# Mutations in a nanobody designed against a bacterial hemerythrin family protein

Target, a hemerythrin family protein from bacteria: MTLIKWGEELSTGVGFVDSEHKMLVNMINELNDAMLEQHGKDVVGRIITRMAAYAKTHFAHEEKEMLACSFSGYKAHKKEHDDFIDKVADLKQELDEGRIMVTTDTMKFLKSWLTSHILVTDKLYVDSFVSHGVH

Starting nanobody binder, numbered sequentially along the chain: QVQLVESGGGLVQAGGSLRLSCAASGITLSKGGNAWYRQDPGKQRALVARIYTSGSIYYDDSVKGRFTISRDNAKNTVHLQMNSLKPEDTAVYYCNAQDSATLLSYWGQGTQVTVSS

Predicted complex (target, then binder):
Amino acid sequence: MTLIKWGEELSTGVGFVDSEHKMLVNMINELNDAMLEQHGKDVVGRIITRMAAYAKTHFAHEEKEMLACSFSGYKAHKKEHDDFIDKVADLKQELDEGRIMVTTDTMKFLKSWLTSHILVTDKLYVDSFVSHGVH
Amino acid sequence: QVQLVESGGGLVQAGGSLRLSCAASGITLSKGGNAWYRQDPGKQRALVARIYTSGSIYYDDSVKGRFTISRDNAKNTVHLQMNSLKPEDTAVYYCNAQDSATLLSYWGQGTQVTVSS
């Protein structure tokens, strides 16, 4: 079952952003599949670690372009990025300690965060990126 | 080789203070999350306080307002200032450092804190 289906509504129109968002969507869908297939914490943990590493790289790419464009919303945007990374770090730590499992509620959080971040927060920088030639 | 060495534990009367320190080698604390956990007898380790790579700080509700986590990047140490101690704070306290890239954790051997009434 595909937790997040990529559609036109998720597109920002900025090429690298859309490509990298598709990768994040795929990783969240992979984690959801692993949960539904009842994979153990080692498999689920590796997916979370790959997703976190990719998210950090993606966020750094967006933040670099936001700074280059002198985007006024940079600090608030970076705060959302940092909060997500902090949350994923907590999730991985608690999974490794055996205190939690990845659940449907975990996946609802990840889906809601990513889709809201793309649809609302990322769209705020689009005009700045386009006007500065970021594609 | 990563090593975390805790110090500063001991026996203290209720209402007193202790300052725990954790010295790290083989890992740069400022490049990952750092935390203090505690383990009550017969229970799993529980998070007490965490300082994230972002600089954000978390405290468990039972210690909020009494404990302060801090990091000294020059000395590569993380600390837990424990004020207004209660008998319920009696536990073994562990330093934790999480690598930001792998999300793997490293642990110290623990330091005993005993709070007498």
């Amino acid at each position: 079952m595909t937790l997040i289906k990529w559609g036109e509504e998720l597109s920002t129109g900025v090429g690298f952003v859309d490509s990298e968002h598709k990768m994040l969507v795929n990783m969240i869908n992979e984690l959801n599949d692993a949960m539904l297939e009842q994979h153990g914490k080692d498999v689920v943990g590796r997916i979370i670690t790959r997703m976190a590493a990719y998210a950090k790289t993606h966020f750094a790419h967006e933040e670099k372009e936001m700074l280059a464009c002198s985007f006024s919303g940079y600090k608030a945007h970076k705060k959302e990025h940092d909060d997500f990374i902090d949350k994923v770090a907590d999730l991985k730590q608690e999974l490794d300690e055996g205190r939690i499992m990845v659940t449907t509620d975990t996946m609802k959080f990840l889906k809601s965060w990513l889709t809201s971040h793309i649809l609302v927060t990322d769209k705020l920088y689009v005009d700045s990126f386009v006007s500065h030639g970021v594609h | 080789q990563v090593q975390l060495v805790e110090s500063g534990g001991g026996l203290v009367q209720a209402g007193g203070s202790l300052r725990l320190s954790c010295a790290a080698s083989g890992i740069t604390l400022s490049k990952g999350g750092n935390a203090w956990y505690r383990q009550d007898p017969g229970k799993q380790r529980a998070l007490v306080a965490r300082i994230y790579t972002s600089g954000s700080i978390y405290y468990d509700d039972s210690v909020k307002g009494r404990f302060t986590i801090s990091r000294d990047n020059a000395k590569n140490t993380v600390h837990l200032q424990m004020n207004s101690l209660k008998p319920e704070d009696t536990a073994v306290y562990y330093c934790n450092a999480q690598d930001s890239a792998t999300l793997l954790s490293y642990w110290g051997q623990g330091t005993q804190v005993t709070v007498s009434s």

All structures and effects on binding described here came from computation rather than measurement.

## Trial 1: Y to S at position 52, L to Q at 103, S to L at 105

When S52, Q103 and L105 were introduced into the binder, predicted binding was greatly impaired. In the starting design, Y52 in CDR2 lay against target D86 and D90 and hydrogen-bonded to D90. In CDR3, L103 rested on target A89 and K92, and S105 hydrogen-bonded to target Q93. The variant could not be placed reliably, so the loss of these contacts was only a possible explanation. The starting design remained the parent sequence, the best so far and the basis of the next trial.

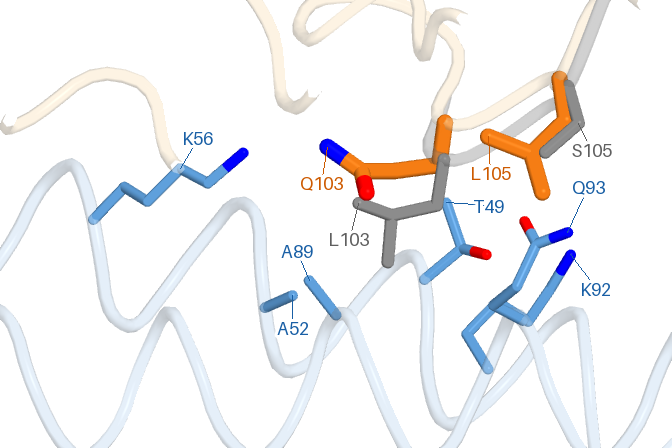
L to Q at position 103 and S to L at 105, overlaid on the earlier pose near target A89, K92 and Q93, with old side chains gray, new ones orange and target residues blue. Only one of the repeated predictions is pictured each time, with dashes for its possible hydrogen bonds; the description keeps to bonds found in a majority of the models.

## Trial 2: N to T at position 34, S to N at 56

With T34 and N56, the binder's predicted hold on the target tightened. In CDR2, S56 had only grazed target D83 and D86, whereas the longer asparagine hydrogen-bonded to both carboxylates. Position 34 in CDR1 made no stable target contact before or after. N56 was therefore the likelier cause, although it was not tested alone. Both mutations entered the parent sequence.

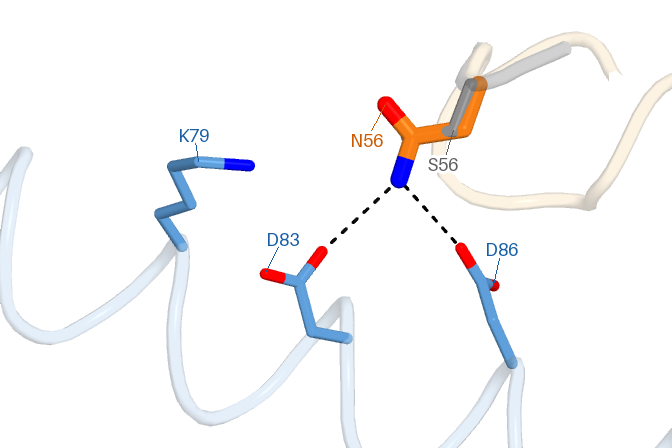
S to N at position 56, with target K79, D83 and D86.

## Trial 3: S to N at position 54, S to Q at 105

Predicted binding strength for the N54 and Q105 variant was far lower than for the parent sequence, which was retained. Binder S54 had touched target D82 and hydrogen-bonded to D86, while binder S105 bonded to target Q93. The bulkier amides may not have fitted where small hydroxyls did, but no dependable model of the complex showed this.

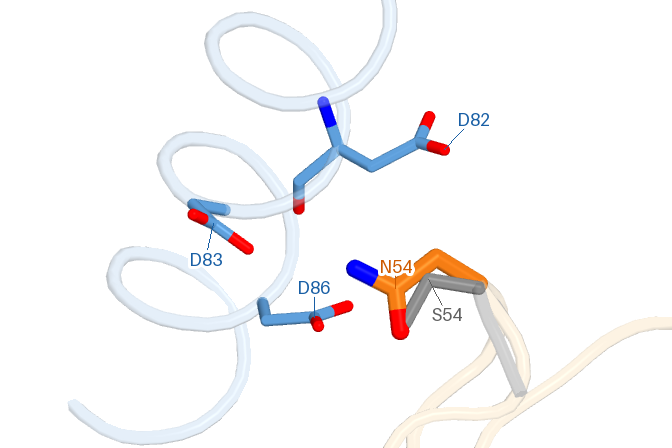
S to N at position 54, overlaid on the earlier pose near target D82, D83 and D86.

## Trial 4: N to R at position 96, S to D at 100, L to D at 103

R96, D100 and D103 in the binder's CDR3, compared with the parent sequence, produced much looser predicted binding and were dropped. N96 had brushed target Q93, the S100 backbone had bonded to target K56, and L103 had leaned on target K92. The variant's placement was uncertain, but the aspartate-rich target surface could have repelled two new carboxylates.

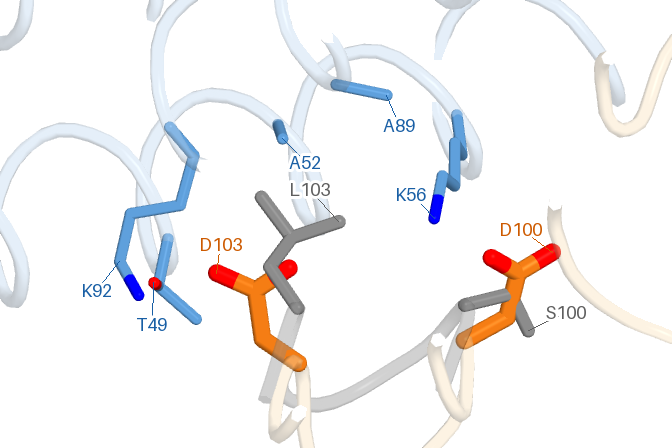
L to D at position 103 and S to D at 100, overlaid on the earlier pose near target K56, A89 and K92.

## Trial 5: N to S at position 56, Q to R at 98, S to G at 100

When S56, R98 and G100 were introduced, predicted binding hardly changed, and the parent sequence stayed. In CDR3, Q98 had bonded to the backbone of target A89. R98 instead lay against target A89 and Q93, hydrogen-bonded to Q93 and formed a salt bridge with D90. Binder G100 kept the backbone bond to target K56, which needed no side chain.

Losses apparently offset the gains. Binder S56 gave up the bonds to target D83 and D86, framework R45 lost target E97 and R99, and framework W107 also lost E97.

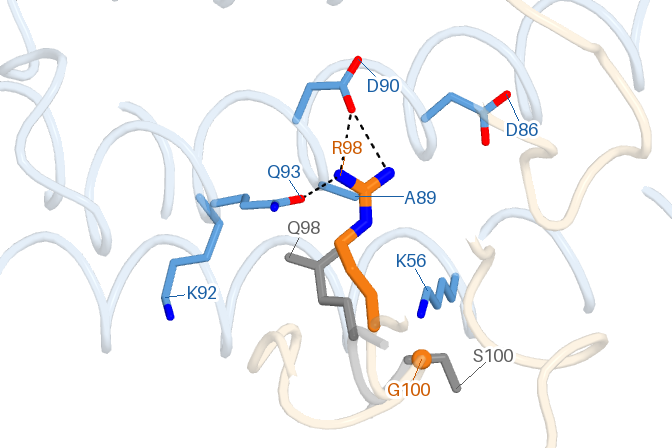
Q to R at position 98 and S to G at 100, with target K56, A89, D90 and Q93.

## Trial 6: Y to P at position 52, N to H at 96

With P52 and H96, the binder's modelled hold loosened sharply, and neither was kept. Proline removed the aromatic ring lying on target D86 and D90 and may also have distorted CDR2. Histidine added bulk where N96 had scarcely reached target Q93. No reliable bound structure emerged to distinguish these effects.

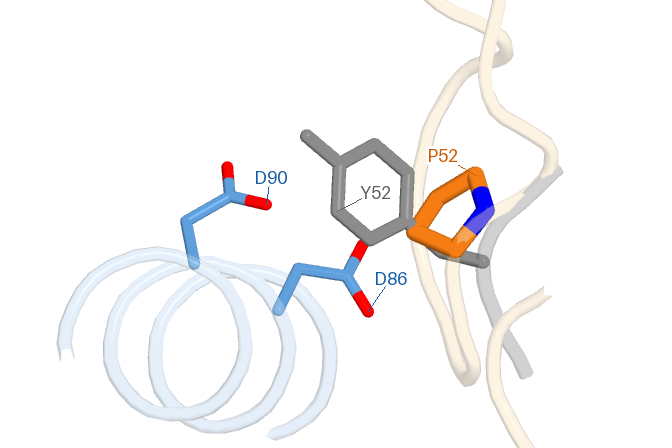
Y to P at position 52, overlaid on the earlier pose near target D86 and D90.

## Trial 7: N to R at position 56, S to E at 100, T to H at 102

Computed binding strength for the R56, E100 and H102 variant fell far below that of the parent sequence, which was retained. Binder N56 had bonded to target D83 and D86, the S100 backbone had bonded to target K56, and T102 had skimmed target T49 and K92. Arginine might have been too long, or glutamate repelled by nearby acids, but the new contacts could not be established.

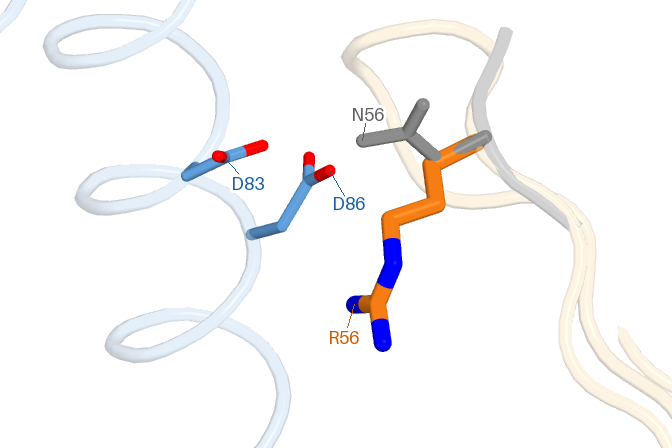
N to R at position 56, overlaid on the earlier pose near target D83 and D86.

## Trial 8: R to N at position 50, S to L at 100

N50 and L100 in the binder gave much looser predicted binding than the parent sequence and were discarded. Neutral asparagine could not reproduce the salt bridge from R50 in CDR2 to target D90, and leucine put a hydrophobic group near charged target K56. Either could have contributed, and the variant had no well-defined placement.

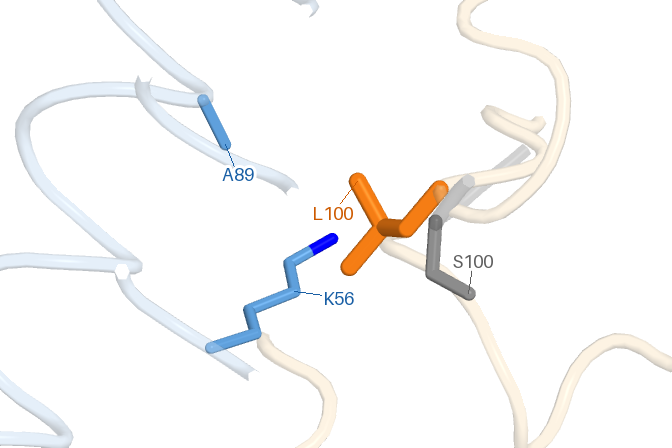
S to L at position 100, overlaid on the earlier pose near target K56 and A89.

## Trial 9: Y to K at position 52, S to T at 54, N to Q at 56

Introducing K52, T54 and Q56 into CDR2 severely impaired predicted binding, leaving the parent sequence in place. K52 still touched target D86 but lost the tyrosine's contacts with D90. T54 kept the serine's contacts and added target I85 and a backbone bond to D86, while Q56 still bonded to target D83 and D86. Elsewhere, binder R45 lost its salt bridge to target E97, and the bond to target Q93 passed from binder S105 to N96. Losing the tyrosine was a plausible, though unisolated, cause.

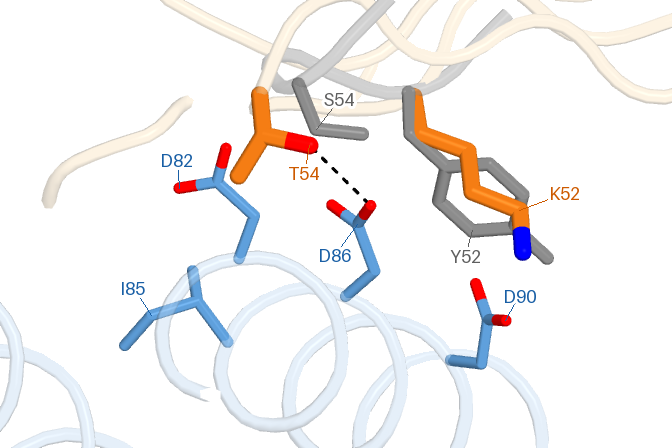
S to T at position 54 and Y to K at 52, with target D82, I85, D86 and D90.

## Trial 10: Q to V at position 98, T to N at 102, L to I at 103

With V98, N102 and I103, the binder's predicted hold weakened greatly, and the mutations were dropped. Valine lacked the amide that had bonded to the backbone of target A89, and beta-branched isoleucine may have sat poorly on target K92. Binder T102 had made only marginal contact. The modelled complex was too uncertain to confirm either explanation.

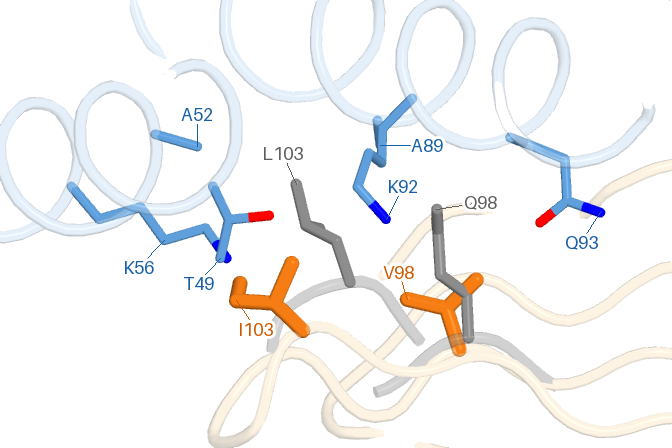
L to I at position 103 and Q to V at 98, overlaid on the earlier pose near target A89, K92 and Q93.

## Trial 11: S to K at positions 54 and 100, S to T at 105

Predicted binding strength for the K54, K100 and T105 variant was higher than for the parent sequence, and all three were carried forward. Binder K54 exchanged the serine's hydrogen bond to target D86 for a salt bridge with D83, although it approached the target's like-charged K79. K100 kept the backbone bond to target K56 and added a salt bridge with D86. T105 touched and bonded to target D96, whereas S105 had bonded to Q93.

The binder also shifted. Its G33 backbone bonded to target Q93 and framework Y37 to target E97, while R45 lost target E97 and R99, and R50 moved its salt bridge from target D90 to E97. Better charge matching with the acidic helix probably helped, but no single mutation could be credited.

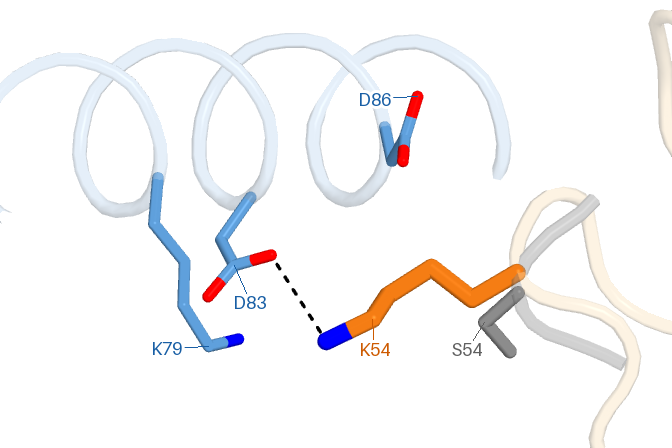
S to K at position 54, with target K79, D83 and D86 and the earlier binder overlaid on the new pose.

## Trial 12: G to N at position 33, R to S at 50

N33 and S50 in the binder, compared with the new parent sequence, produced looser predicted binding and were not kept. In CDR1, N33 bonded to target D90 and touched Q93, but lacked the glycine's backbone bond. R50 had rested on target E94 and paired with E97, despite the target's nearby R99; S50 offered only a hydrogen bond to E97. Binder Y37 lost target E97, and T53 lost its packing on target D86. Extra packing by binder L47 and Y52 apparently did not compensate.

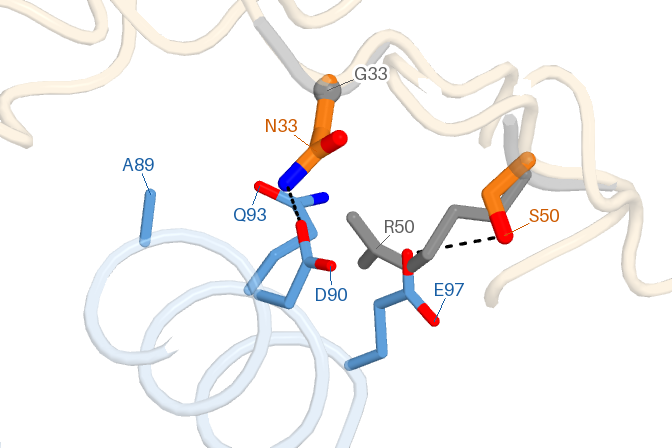
R to S at position 50 and G to N at 33, with target D90, Q93 and E97 and the earlier binder overlaid on the new pose.

## Trial 13: R to N at position 50, Y to R at 52, K to N at 54

When N50, R52 and N54 were introduced, expected binding was greatly impaired, and the parent sequence stood. The mutations stripped CDR2 of the charges paired with target E97 and D83 and of the ring on target D90. The new arginine seemingly could not replace them, although the variant's position was unresolved.

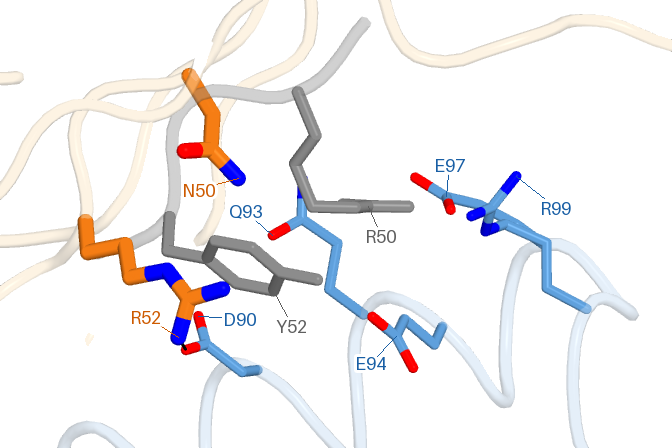
Y to R at position 52 and R to N at 50, with target D90, E94 and E97.

## Trial 14: T to Y at position 53, Q to N at 98, K to Y at 100

With Y53, N98 and Y100, the binder's computed hold loosened drastically, and none was adopted. T53 in CDR2 had bonded to target D90 through both backbone and hydroxyl, Q98 had engaged target A89 and Q93, and K100 had paired with target D86. Crowding by the tyrosines, a shorter amide and the lost charge were all possible causes, with no trustworthy structure to separate them.

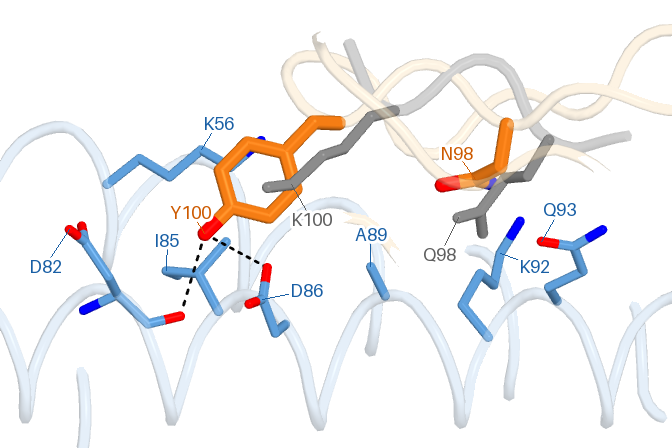
K to Y at position 100 and Q to N at 98, with target K56, D86, A89 and Q93.

## Trial 15: T to D at position 53, L to F at 104

Predicted binding strength for the D53 and F104 variant was far below that of the parent sequence, which was retained. Aspartate replaced a hydrogen-bond donor with a negative charge beside target D86 and D90, whereas binder L104 had only grazed target D96. Repulsion at position 53 seemed the likelier cause, though the variant could not be positioned with confidence.

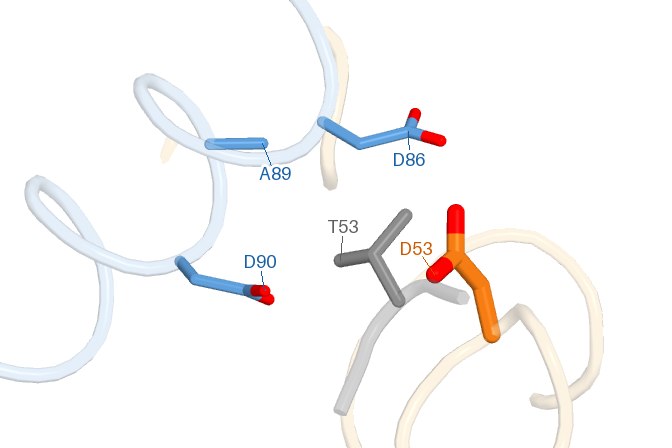
T to D at position 53, overlaid on the earlier pose near target D86, A89 and D90.

## Trial 16: Y to F at position 52, K to H at 100

F52 and H100 in the binder produced predicted binding about equivalent to that of the parent sequence, which stayed. F52 lay on target D90 as Y52 had, suggesting that the hydroxyl was dispensable in the shifted arrangement. H100 kept the backbone bond to target K56 and replaced the salt bridge to D86 with a hydrogen bond.

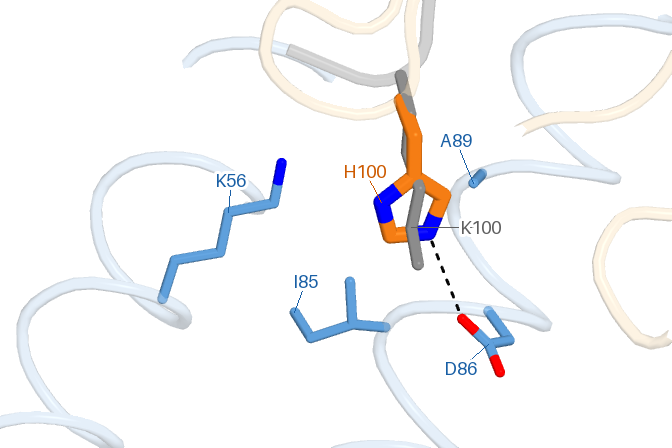
K to H at position 100, with target K56, I85, D86 and A89.

## The best design and what the predictions favored

The best design came from trial 11. It differed from the start by T34, K54, N56, K100 and T105, was predicted to bind better, and had a confidently modelled interface.

Final sequence: QVQLVESGGGLVQAGGSLRLSCAASGITLSKGGTAWYRQDPGKQRALVARIYTKGNIYYDDSVKGRFTISRDNAKNTVHLQMNSLKPEDTAVYYCNAQDKATLLTYWGQGTQVTVSS

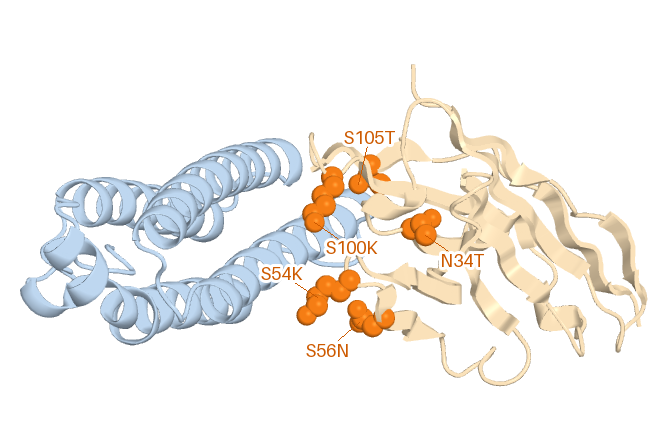
The whole final complex, with the target pale blue, the binder pale orange and side chains that differ from the start as orange spheres.

The predictions favored a binder that met the target's acidic helix, from D83 to E97, with well-placed positive charges and hydrogen-bond donors. Because mutations were always combined, individual preferences remained inferences.

In CDR2, the favored pattern was arginine at 50 for target E97, an aromatic ring at 52 and a small hydroxyl at 53 for target D90, lysine at 54 for target D83, and asparagine at 56. In CDR3, it was a long polar side chain at 98 and leucine at 103 over target A89, lysine or histidine at 100 for target D86, and threonine at 105 for target D96. Binder G33, Y37, N96 and W107 completed the interface around target Q93 and E97.

The predictions disfavored variants that added acidic residues at binder positions 53, 100 or 103, removed R50 or the ring at 52, or placed leucine or tyrosine at 100. Positive charge alone did not suffice, since variants with lysine or arginine at 52, or arginine at 56, were also predicted to bind far more weakly.